The target is an octanoyltransferase from Bacillales.

Target sequence: MDKVAEGGEKGLRAYVCQELDYEIALRWQKDLVAKRKSGEIEDTLILLEHPPTYTMGSDQKWDHLLYPQDFLKSQGFSICKCDRGGDITYHGPGQLVVYPIIRLRDSGLTPIGYVRLLEQIICDVLTMYNLEGQRKEGYPGVWLEDCKICAIGIGISRGVTFHGLALNVNPDLTHFQNIVPCGLAKFGVTSLARELGFSPEMFIVKQQIIASFERNLNVKCRVSIDQRMSGGVRHENGSEEKSVALP

Starting nanobody, numbered sequentially along its chain: QVQLQESGGGLVQAGDSLRLSCAASGRISKNNVMGWFRQAPGKEREFVAASYDDNDYADSVKGRFTISRNNAKNTVYLQMNSLKPEDTAVYYCVASLGGIEVDGVSPEDYEYWGQGTQVTVSS

Computed backbone of the complex, before any changes:
Amino acid sequence: MDKVAEGGEKGLRAYVCQELDYEIALRWQKDLVAKRKSGEIEDTLILLEHPPTYTMGSDQKWDHLLYPQDFLKSQGFSICKCDRGGDITYHGPGQLVVYPIIRLRDSGLTPIGYVRLLEQIICDVLTMYNLEGQRKEGYPGVWLEDCKICAIGIGISRGVTFHGLALNVNPDLTHFQNIVPCGLAKFGVTSLARELGFSPEMFIVKQQIIASFERNLNVKCRVSIDQRMSGGVRHENGSEEKSVALP
Amino acid sequence: QVQLQESGGGLVQAGDSLRLSCAASGRISKNNVMGWFRQAPGKEREFVAASYDDNDYADSVKGRFTISRNNAKNTVYLQMNSLKPEDTAVYYCVASLGGIEVDGVSPEDYEYWGQGTQVTVSS
């Protein structure tokens, strides 16, 4: 951490979105990373959901995807490749995805310190629901006993972060059964809805996450509501003009 | 925990070659990006090279230095050819956290650092 800027002018901006295509959000992250590297923007969060999507590493060594791609696509899932070596995972409605675009040096964070910060941010939010999130050595993410409630996977480019975290608020947990069989390991998945017996409103959870970032980074966050996905404006990858959210 | 141990530094003449090695132990695999930084006296640490699918090099060493990696031994090498007095520095082996995408030339991208090995190039 370089230090808290004198005068308290160090800021954080959050873009609160609805649902955005995974690859469009990835290009947006790359644009923000470039701008953050040059100092054109401040630290930024993107908070959103994705349509049902499986992401997998480019050099998949064993079949973690348990069904043929054509079958999953016929069921409405997208399949996207991650950069190098990433584990397969699922994103979909009801899962809150947060992409922090943060210059680590300004916050005095090492890569492991940043991962621990993200874990703490989620654990703090879970305490508001009387849930005690745990870290599990060797297994990134936030856990309730042997079930993962939040996945954490990051990238870093010249000290600027991308990717981030995915908190299960009320996703269809059966979609995780299409990757690594349930019961193959002693670990499972859960959600706020499953643990509470009701689903918190997604917009409330987004606010709680932003507040937790503010507390843990000791910064004030400016929030912008991004209307790119409001109403029926979902990108279906057609050929005509798309409502591209990227600046 | 990952431990990194450099070897192969020394005193050489301008124009000579030198090969650095870095042995990694602990919980390390091909999913950890490995590379090299250097620090000349009175200067900041600067990126030299990183080993992944497409090896990356600082402009000042392109064409002269080659990074390579033996994943079976968890060892990374830096072959330094046509050495110049400006290459004089302490060379540090570095590694990322496993499973983290690293696409940068900054010290902040790397969690693990070796102790360093001195390379001195006399004119």

The complexes described here are computer models, and every binding outcome is a prediction drawn from them, not a measurement.

Step 1. The binder's Lys30, in CDR1, only grazes target Asp59, and its Tyr110, in CDR3, only grazes target Pro111. What happens on replacing both, Lys30 to Trp and Tyr110 to Trp?

Result: The variant is less likely to bind, by the model, and has no reliable pose. Bulky rings may be hard to fit at these margins, but the two effects cannot be separated.

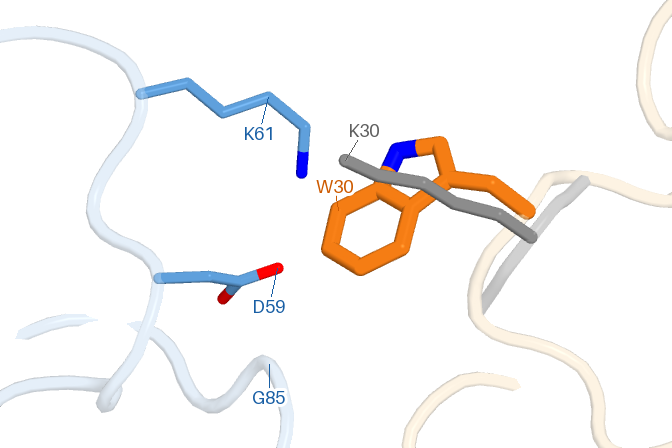
Lys30 to Trp, laid onto the parent's pose near target Asp59, Lys61 and Gly85, with the old side chain gray, the new one orange and target residues blue. Throughout, dashed lines are the polar contacts of just the one model drawn; the description keeps to bonds found in a majority of the models.

Step 2. In CDR3, the binder's Glu111 hydrogen-bonds to target Thr110 and to the backbone of Ile112, and also rests against Ile112. How does Glu111 to Asp fare?

Result: Predicted affinity decreases, and the binder's placement becomes uncertain. Aspartate keeps the charge but is one carbon shorter, so it probably cannot reach the same partners.

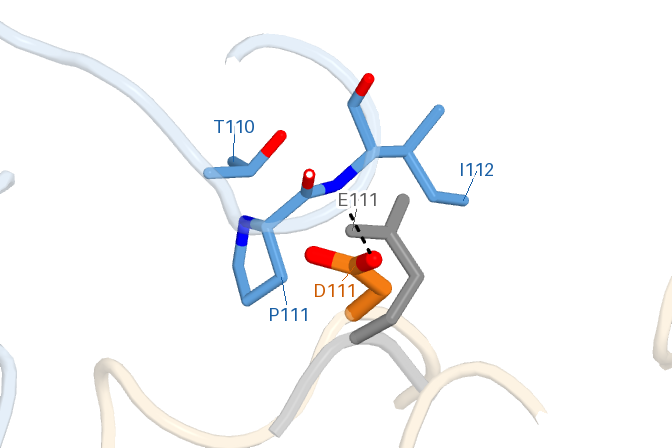
Glu111 to Asp, with target Thr110, Pro111 and Ile112.

Step 3. Asp109, also in the binder's CDR3, hydrogen-bonds to the backbone of target Arg158 and Gly159 and lies against Arg158. What does Asp109 to Tyr do?

Result: The calculation disfavors it and finds no dependable arrangement. A compact carboxylate suits the backbone NH groups of a loop, and a large ring is unlikely to reproduce that geometry.

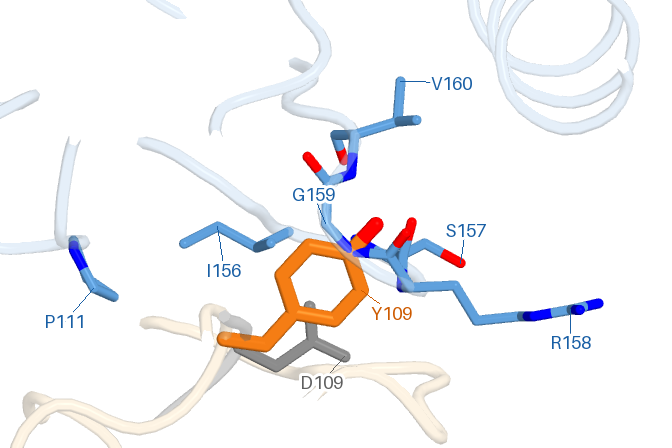
Asp109 to Tyr, laid onto the parent's pose near target Ser157, Arg158 and Gly159.

Step 4. The binder's Glu111 has polar contacts with target Thr110 and Ile112, along with packing on Ile112. What follows from Glu111 to Leu?

Result: This is a poorer predicted binder, with no settled pose. Leucine could pack but its side chain cannot hydrogen-bond. Together with step 2, this suggests the position needs both reach and a polar tip.

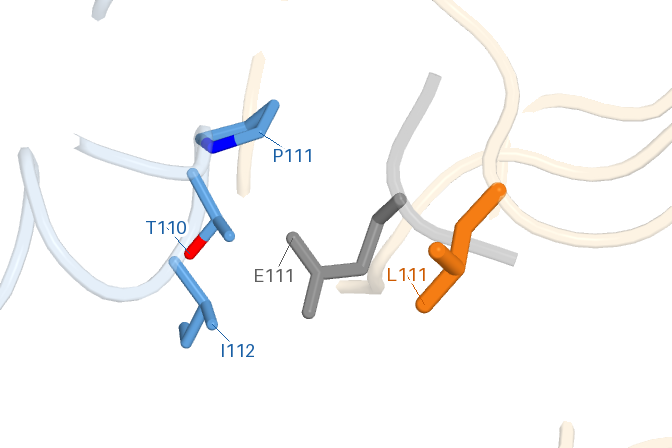
Glu111 to Leu, with target Thr110, Pro111 and Ile112.

Step 5. Gly99, in the binder's CDR3, makes only glancing contact with target Ile154. What is the effect of Gly99 to Tyr?

Result: Predicted affinity increases, and this variant becomes the parent. Tyr99 packs against target Val115 and Pro140, probably covering nonpolar surface that glycine leaves bare. Elsewhere, binder Ile100 gains contact with target Pro111, and binder Glu101 gains a hydrogen bond to target Ser58 while leaving Phe162. Binder Asp109 loses its bond to the target's Arg158 backbone.

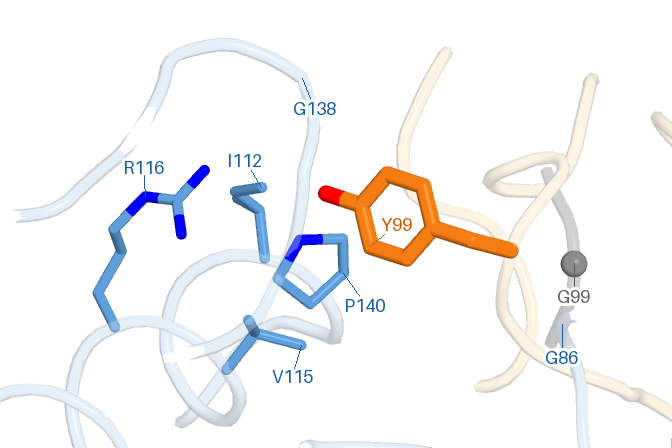
Gly99 to Tyr, with target Val115, Arg116 and Pro140.

Step 6. The binder's Leu97, in CDR3, sits against target Pro111 and Ile112. How does the model respond to Leu97 to Glu?

Result: The calculation favors the replacement, which is carried forward. Glu97 still packs on target Ile112, though not on Pro111, and binder Asp109 regains its bond to the target's Arg158 backbone. The new carboxylate has no evident partner, so the benefit may come from a subtle shift in how the loop sits.

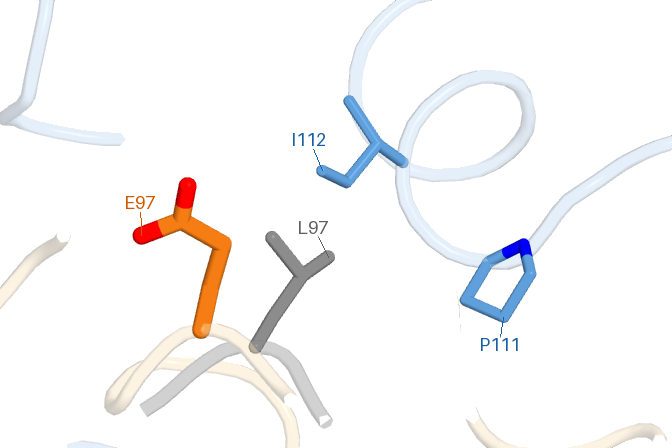
Leu97 to Glu, with target Pro111 and Ile112.

Step 7. In CDR3, the binder's Glu101 packs against target Asp83 and Arg84, while its backbone hydrogen-bonds to that of target Ile154 and Ile156. What comes of Glu101 to Asp?

Result: The variant is far less likely to bind, by the model, which cannot place it with confidence. Pulling the charge closer to the main chain may disturb the backbone pairing, or leave it awkwardly near the target's negative Asp83.

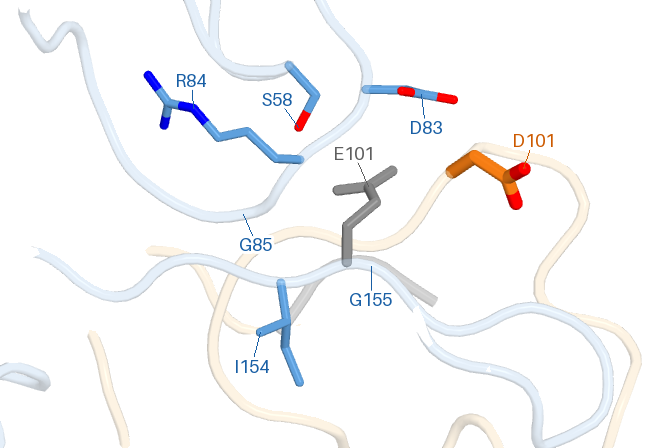
Glu101 to Asp, laid onto the parent's pose near target Ser58, Asp83, Arg84 and Ile154.

Step 8. The binder's Asn31, in CDR1, has no consistent target contact, and its Glu97 leans on target Ile112. What happens with Asn31 to Lys plus Glu97 to Ser?

Result: The pair gives a poorer predicted binder. Lys31 finds no lasting partner and Ser97 still touches target Ile112, so the contacts do not explain the decline. Both replacements make the binder more positive, but neither is tested alone.

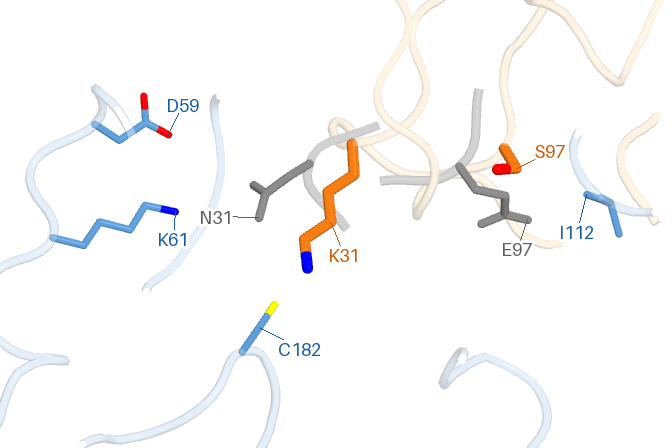
Glu97 to Ser and Asn31 to Lys, with target Asp59, Lys61 and Ile112.

Step 9. In the parent, binder Asp109 bonds to the backbone of target Arg158 and Gly159. How does Asp109 to Val compare?

Result: Predicted affinity decreases sharply, and no credible pose emerges. Valine is close to aspartate in size but has no side-chain hydrogen-bond acceptor. Bulk alone is therefore unlikely to explain step 3, and the carboxylate appears to matter.

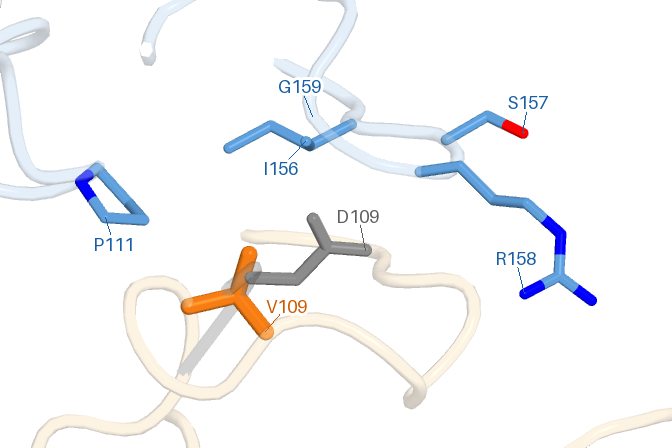
Asp109 to Val, with target Ser157, Arg158 and Gly159.

Step 10. The ring of binder Tyr99 lies against target Val115 and Pro140. What does Tyr99 to Arg do?

Result: It is strongly disfavored by the calculation, and the complex is left poorly defined. A flexible, charged side chain probably suits this nonpolar patch badly, and the target's nearby Arg116 may repel it.

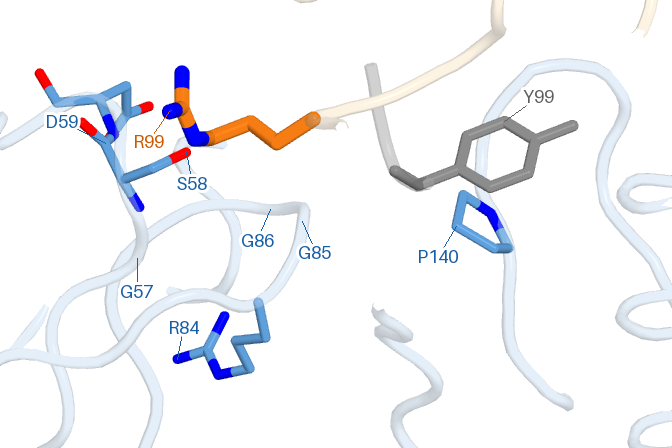
Tyr99 to Arg, laid onto the parent's pose near target Asp59, Arg84 and Pro140.

Step 11. Gly98, in the binder's CDR3, makes no regular contact with the target. What is the outcome of Gly98 to His?

Result: The variant is a much poorer predicted binder and lacks a trustworthy pose. No lost contact accounts for this. Glycine may permit a backbone shape the loop needs, or there may be no room for a ring.

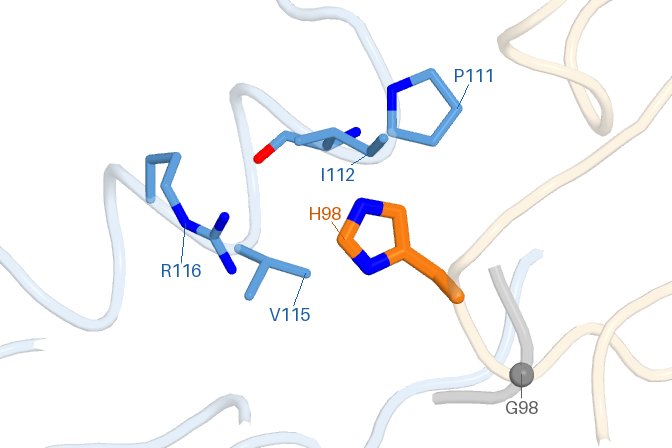
Gly98 to His, laid onto the parent's pose near target Pro111, Ile112, Val115 and Arg116.

Step 12. Binder Tyr99 covers target Val115 and Pro140, and binder Ser106, also in CDR3, touches target Arg158. What follows from Tyr99 to Asn together with Ser106 to Gly?

Result: By the model, this variant is much less likely to bind, and its position on the target is unresolved. Asparagine offers little nonpolar surface and glycine may loosen the loop, so either could be responsible.

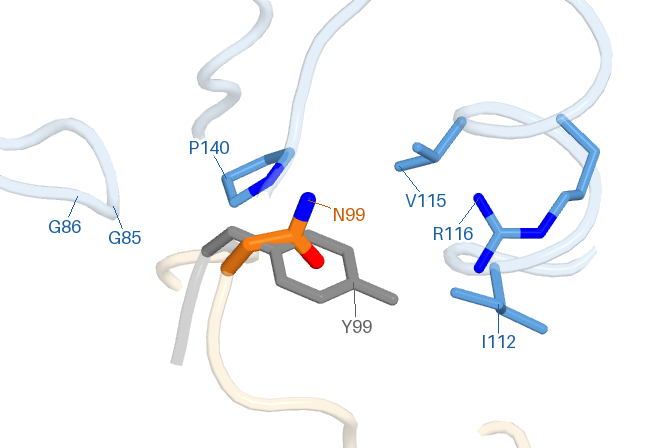
Tyr99 to Asn, with target Val115, Arg116 and Pro140.

Step 13. The binder's Glu97 contacts target Ile112, while its Ile100, in CDR3, nestles among target Pro111, Val115, Ile154 and Ile156. How do Glu97 to Leu and Ile100 to Leu fare together?

Result: Predicted affinity decreases greatly, with no convincing pose. The first replacement undoes step 6 and probably costs something, but earlier designs hold a pose with Leu97. That casts suspicion on Leu100, whose different branching may fit the hydrophobic cluster less well, although it is not isolated here.

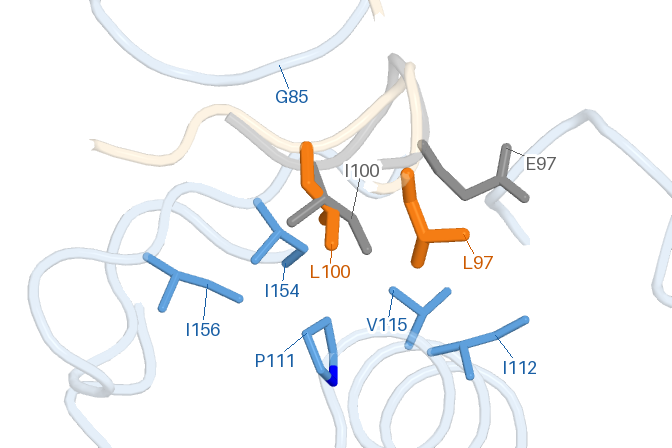
Ile100 to Leu and Glu97 to Leu, with target Pro111, Ile112, Val115, Ile154 and Ile156.

Step 14. The binder's Tyr52, in CDR2, has no sustained target contact, and its Glu108, in CDR3, forms a salt bridge with target Arg105. What is the effect of Tyr52 to Leu with Glu108 to Asp?

Result: The variant is a better predicted binder and becomes the parent, carrying both replacements. Asp108 keeps the salt bridge and also packs against target Arg105, while Leu52 likewise has no lasting contact. The shorter acid may hold the arginine more snugly, but an indirect effect of Leu52 is also possible.

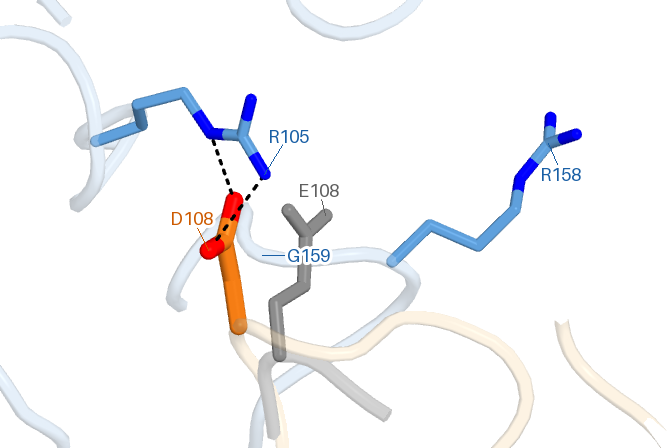
Glu108 to Asp, with target Arg105, Arg158 and Gly159.

Step 15. Binder Glu101 hydrogen-bonds to target Ser58, packs on Asp83 and Arg84, and pairs its backbone with Ile154 and Ile156. Binder Asp109 holds the backbone of target Arg158 and Gly159. What happens with Glu101 to Asp and Asp109 to Ile?

Result: The calculation heavily disfavors the combination and yields no reliable complex. This agrees with steps 7 and 9, where Asp101 and a similar branched, nonpolar residue at 109 are each damaging alone.

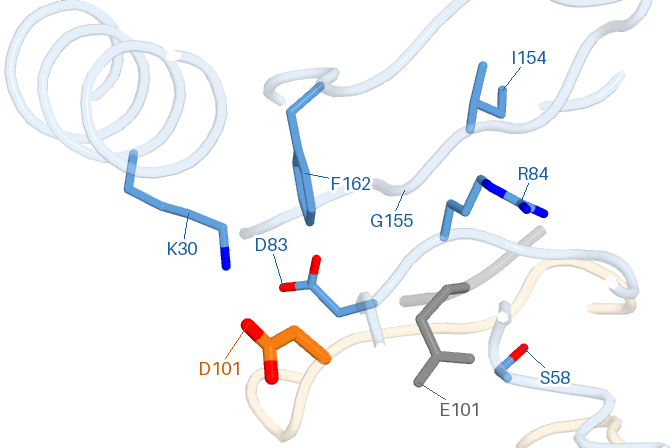
Glu101 to Asp, laid onto the parent's pose near target Ser58, Asp83, Arg84 and Ile154.

Step 16. In the present parent, binder Tyr99 packs on target Val115 and Pro140 and hydrogen-bonds to Arg116. What comes of Tyr99 to Gln?

Result: Predicted affinity decreases. Gln99 keeps the contact with target Pro140 but loses both Val115 and the bond to Arg116. A slender amide apparently cannot span the patch as a hydroxyl-tipped ring does.

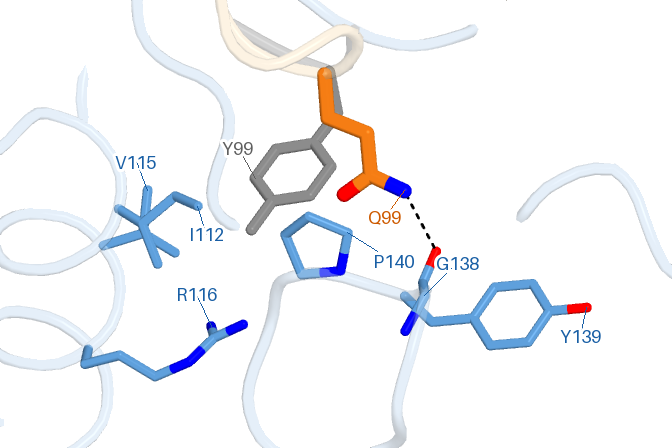
Tyr99 to Gln, with target Val115, Arg116 and Pro140.

Step 17. Binder Tyr99 engages target Val115, Pro140 and Arg116. Binder Glu101 meets target Ser58, Asp83 and Arg84 and the backbone of Ile154 and Ile156. How does Tyr99 to Met combined with Glu101 to Leu compare with the parent?

Result: It is a far poorer predicted binder. Met99 touches only target Pro140. Leu101 preserves the packing and backbone pairing but loses the bond to target Ser58, and a new hydrogen bond from binder Asn31 to target Asp59 does not compensate. Either replacement could drive the loss. Since leucine is about as short as aspartate yet holds a pose, step 7 probably reflects misplaced charge as well as length.

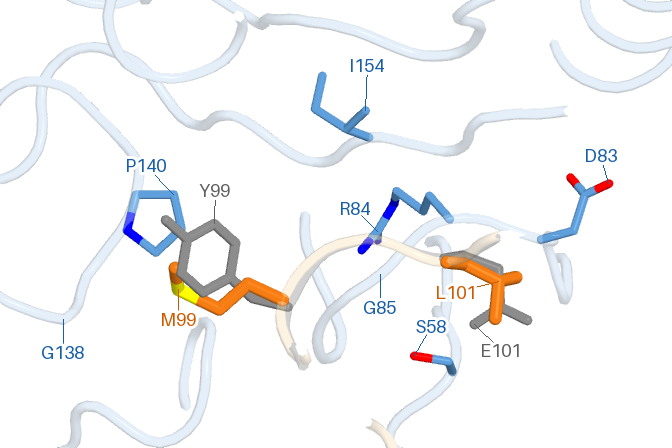
Glu101 to Leu and Tyr99 to Met, with target Ser58, Asp83, Arg84 and Pro140.

The best design overall is the one from step 14, which carries Tyr52 to Leu, Leu97 to Glu, Gly99 to Tyr and Glu108 to Asp. It is a far better predicted binder than the starting nanobody, though its modelled interface is only moderately certain.

Its sequence is: QVQLQESGGGLVQAGDSLRLSCAASGRISKNNVMGWFRQAPGKEREFVAASLDDNDYADSVKGRFTISRNNAKNTVYLQMNSLKPEDTAVYYCVASEGYIEVDGVSPDDYEYWGQGTQVTVSS

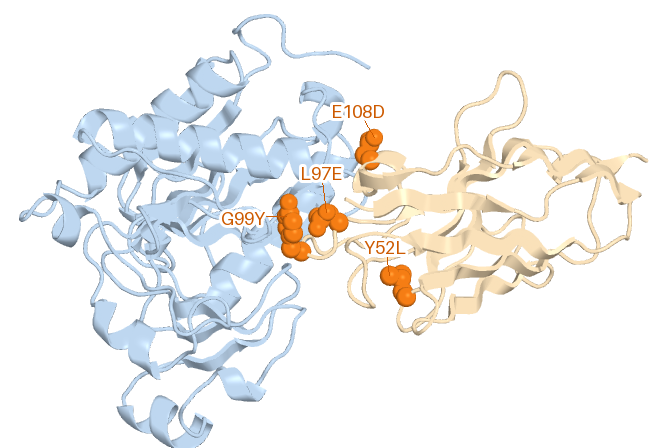
The whole final complex, with the target pale blue, the binder pale orange and side chains that differ from the start as orange spheres.

Against this target, the predictions favor an interface carried by CDR3, with a hydrophobic center and acidic residues around it. At the center, they favor binder Tyr99 spanning target Val115, Pro140 and Arg116, and binder Ile100 among target Pro111, Val115, Ile154 and Ile156. The backbones of binder Glu101 and Asp103 pair with the target strand at Ile154 and Ile156, while binder Val105 and Ser106 rest on target Arg158.

The acids are not interchangeable. The calculation prefers glutamate at binder position 101, reaching target Ser58, and at 111, reaching target Thr110 and Ile112. It prefers aspartate at 109 for the target's Arg158 and Gly159 backbone, and glutamate over leucine at 97. Either acid at 108 bridges to target Arg105, with aspartate favored in the company of Leu52.

The predictions argue against shortening binder Glu101 or Glu111, putting hydrophobic side chains at 109 or 111, giving up the ring at 99, or adding bulk at Gly98. Leucine at 100 and tryptophans at 30 and 110 are also suspect, though they are seen only in paired replacements.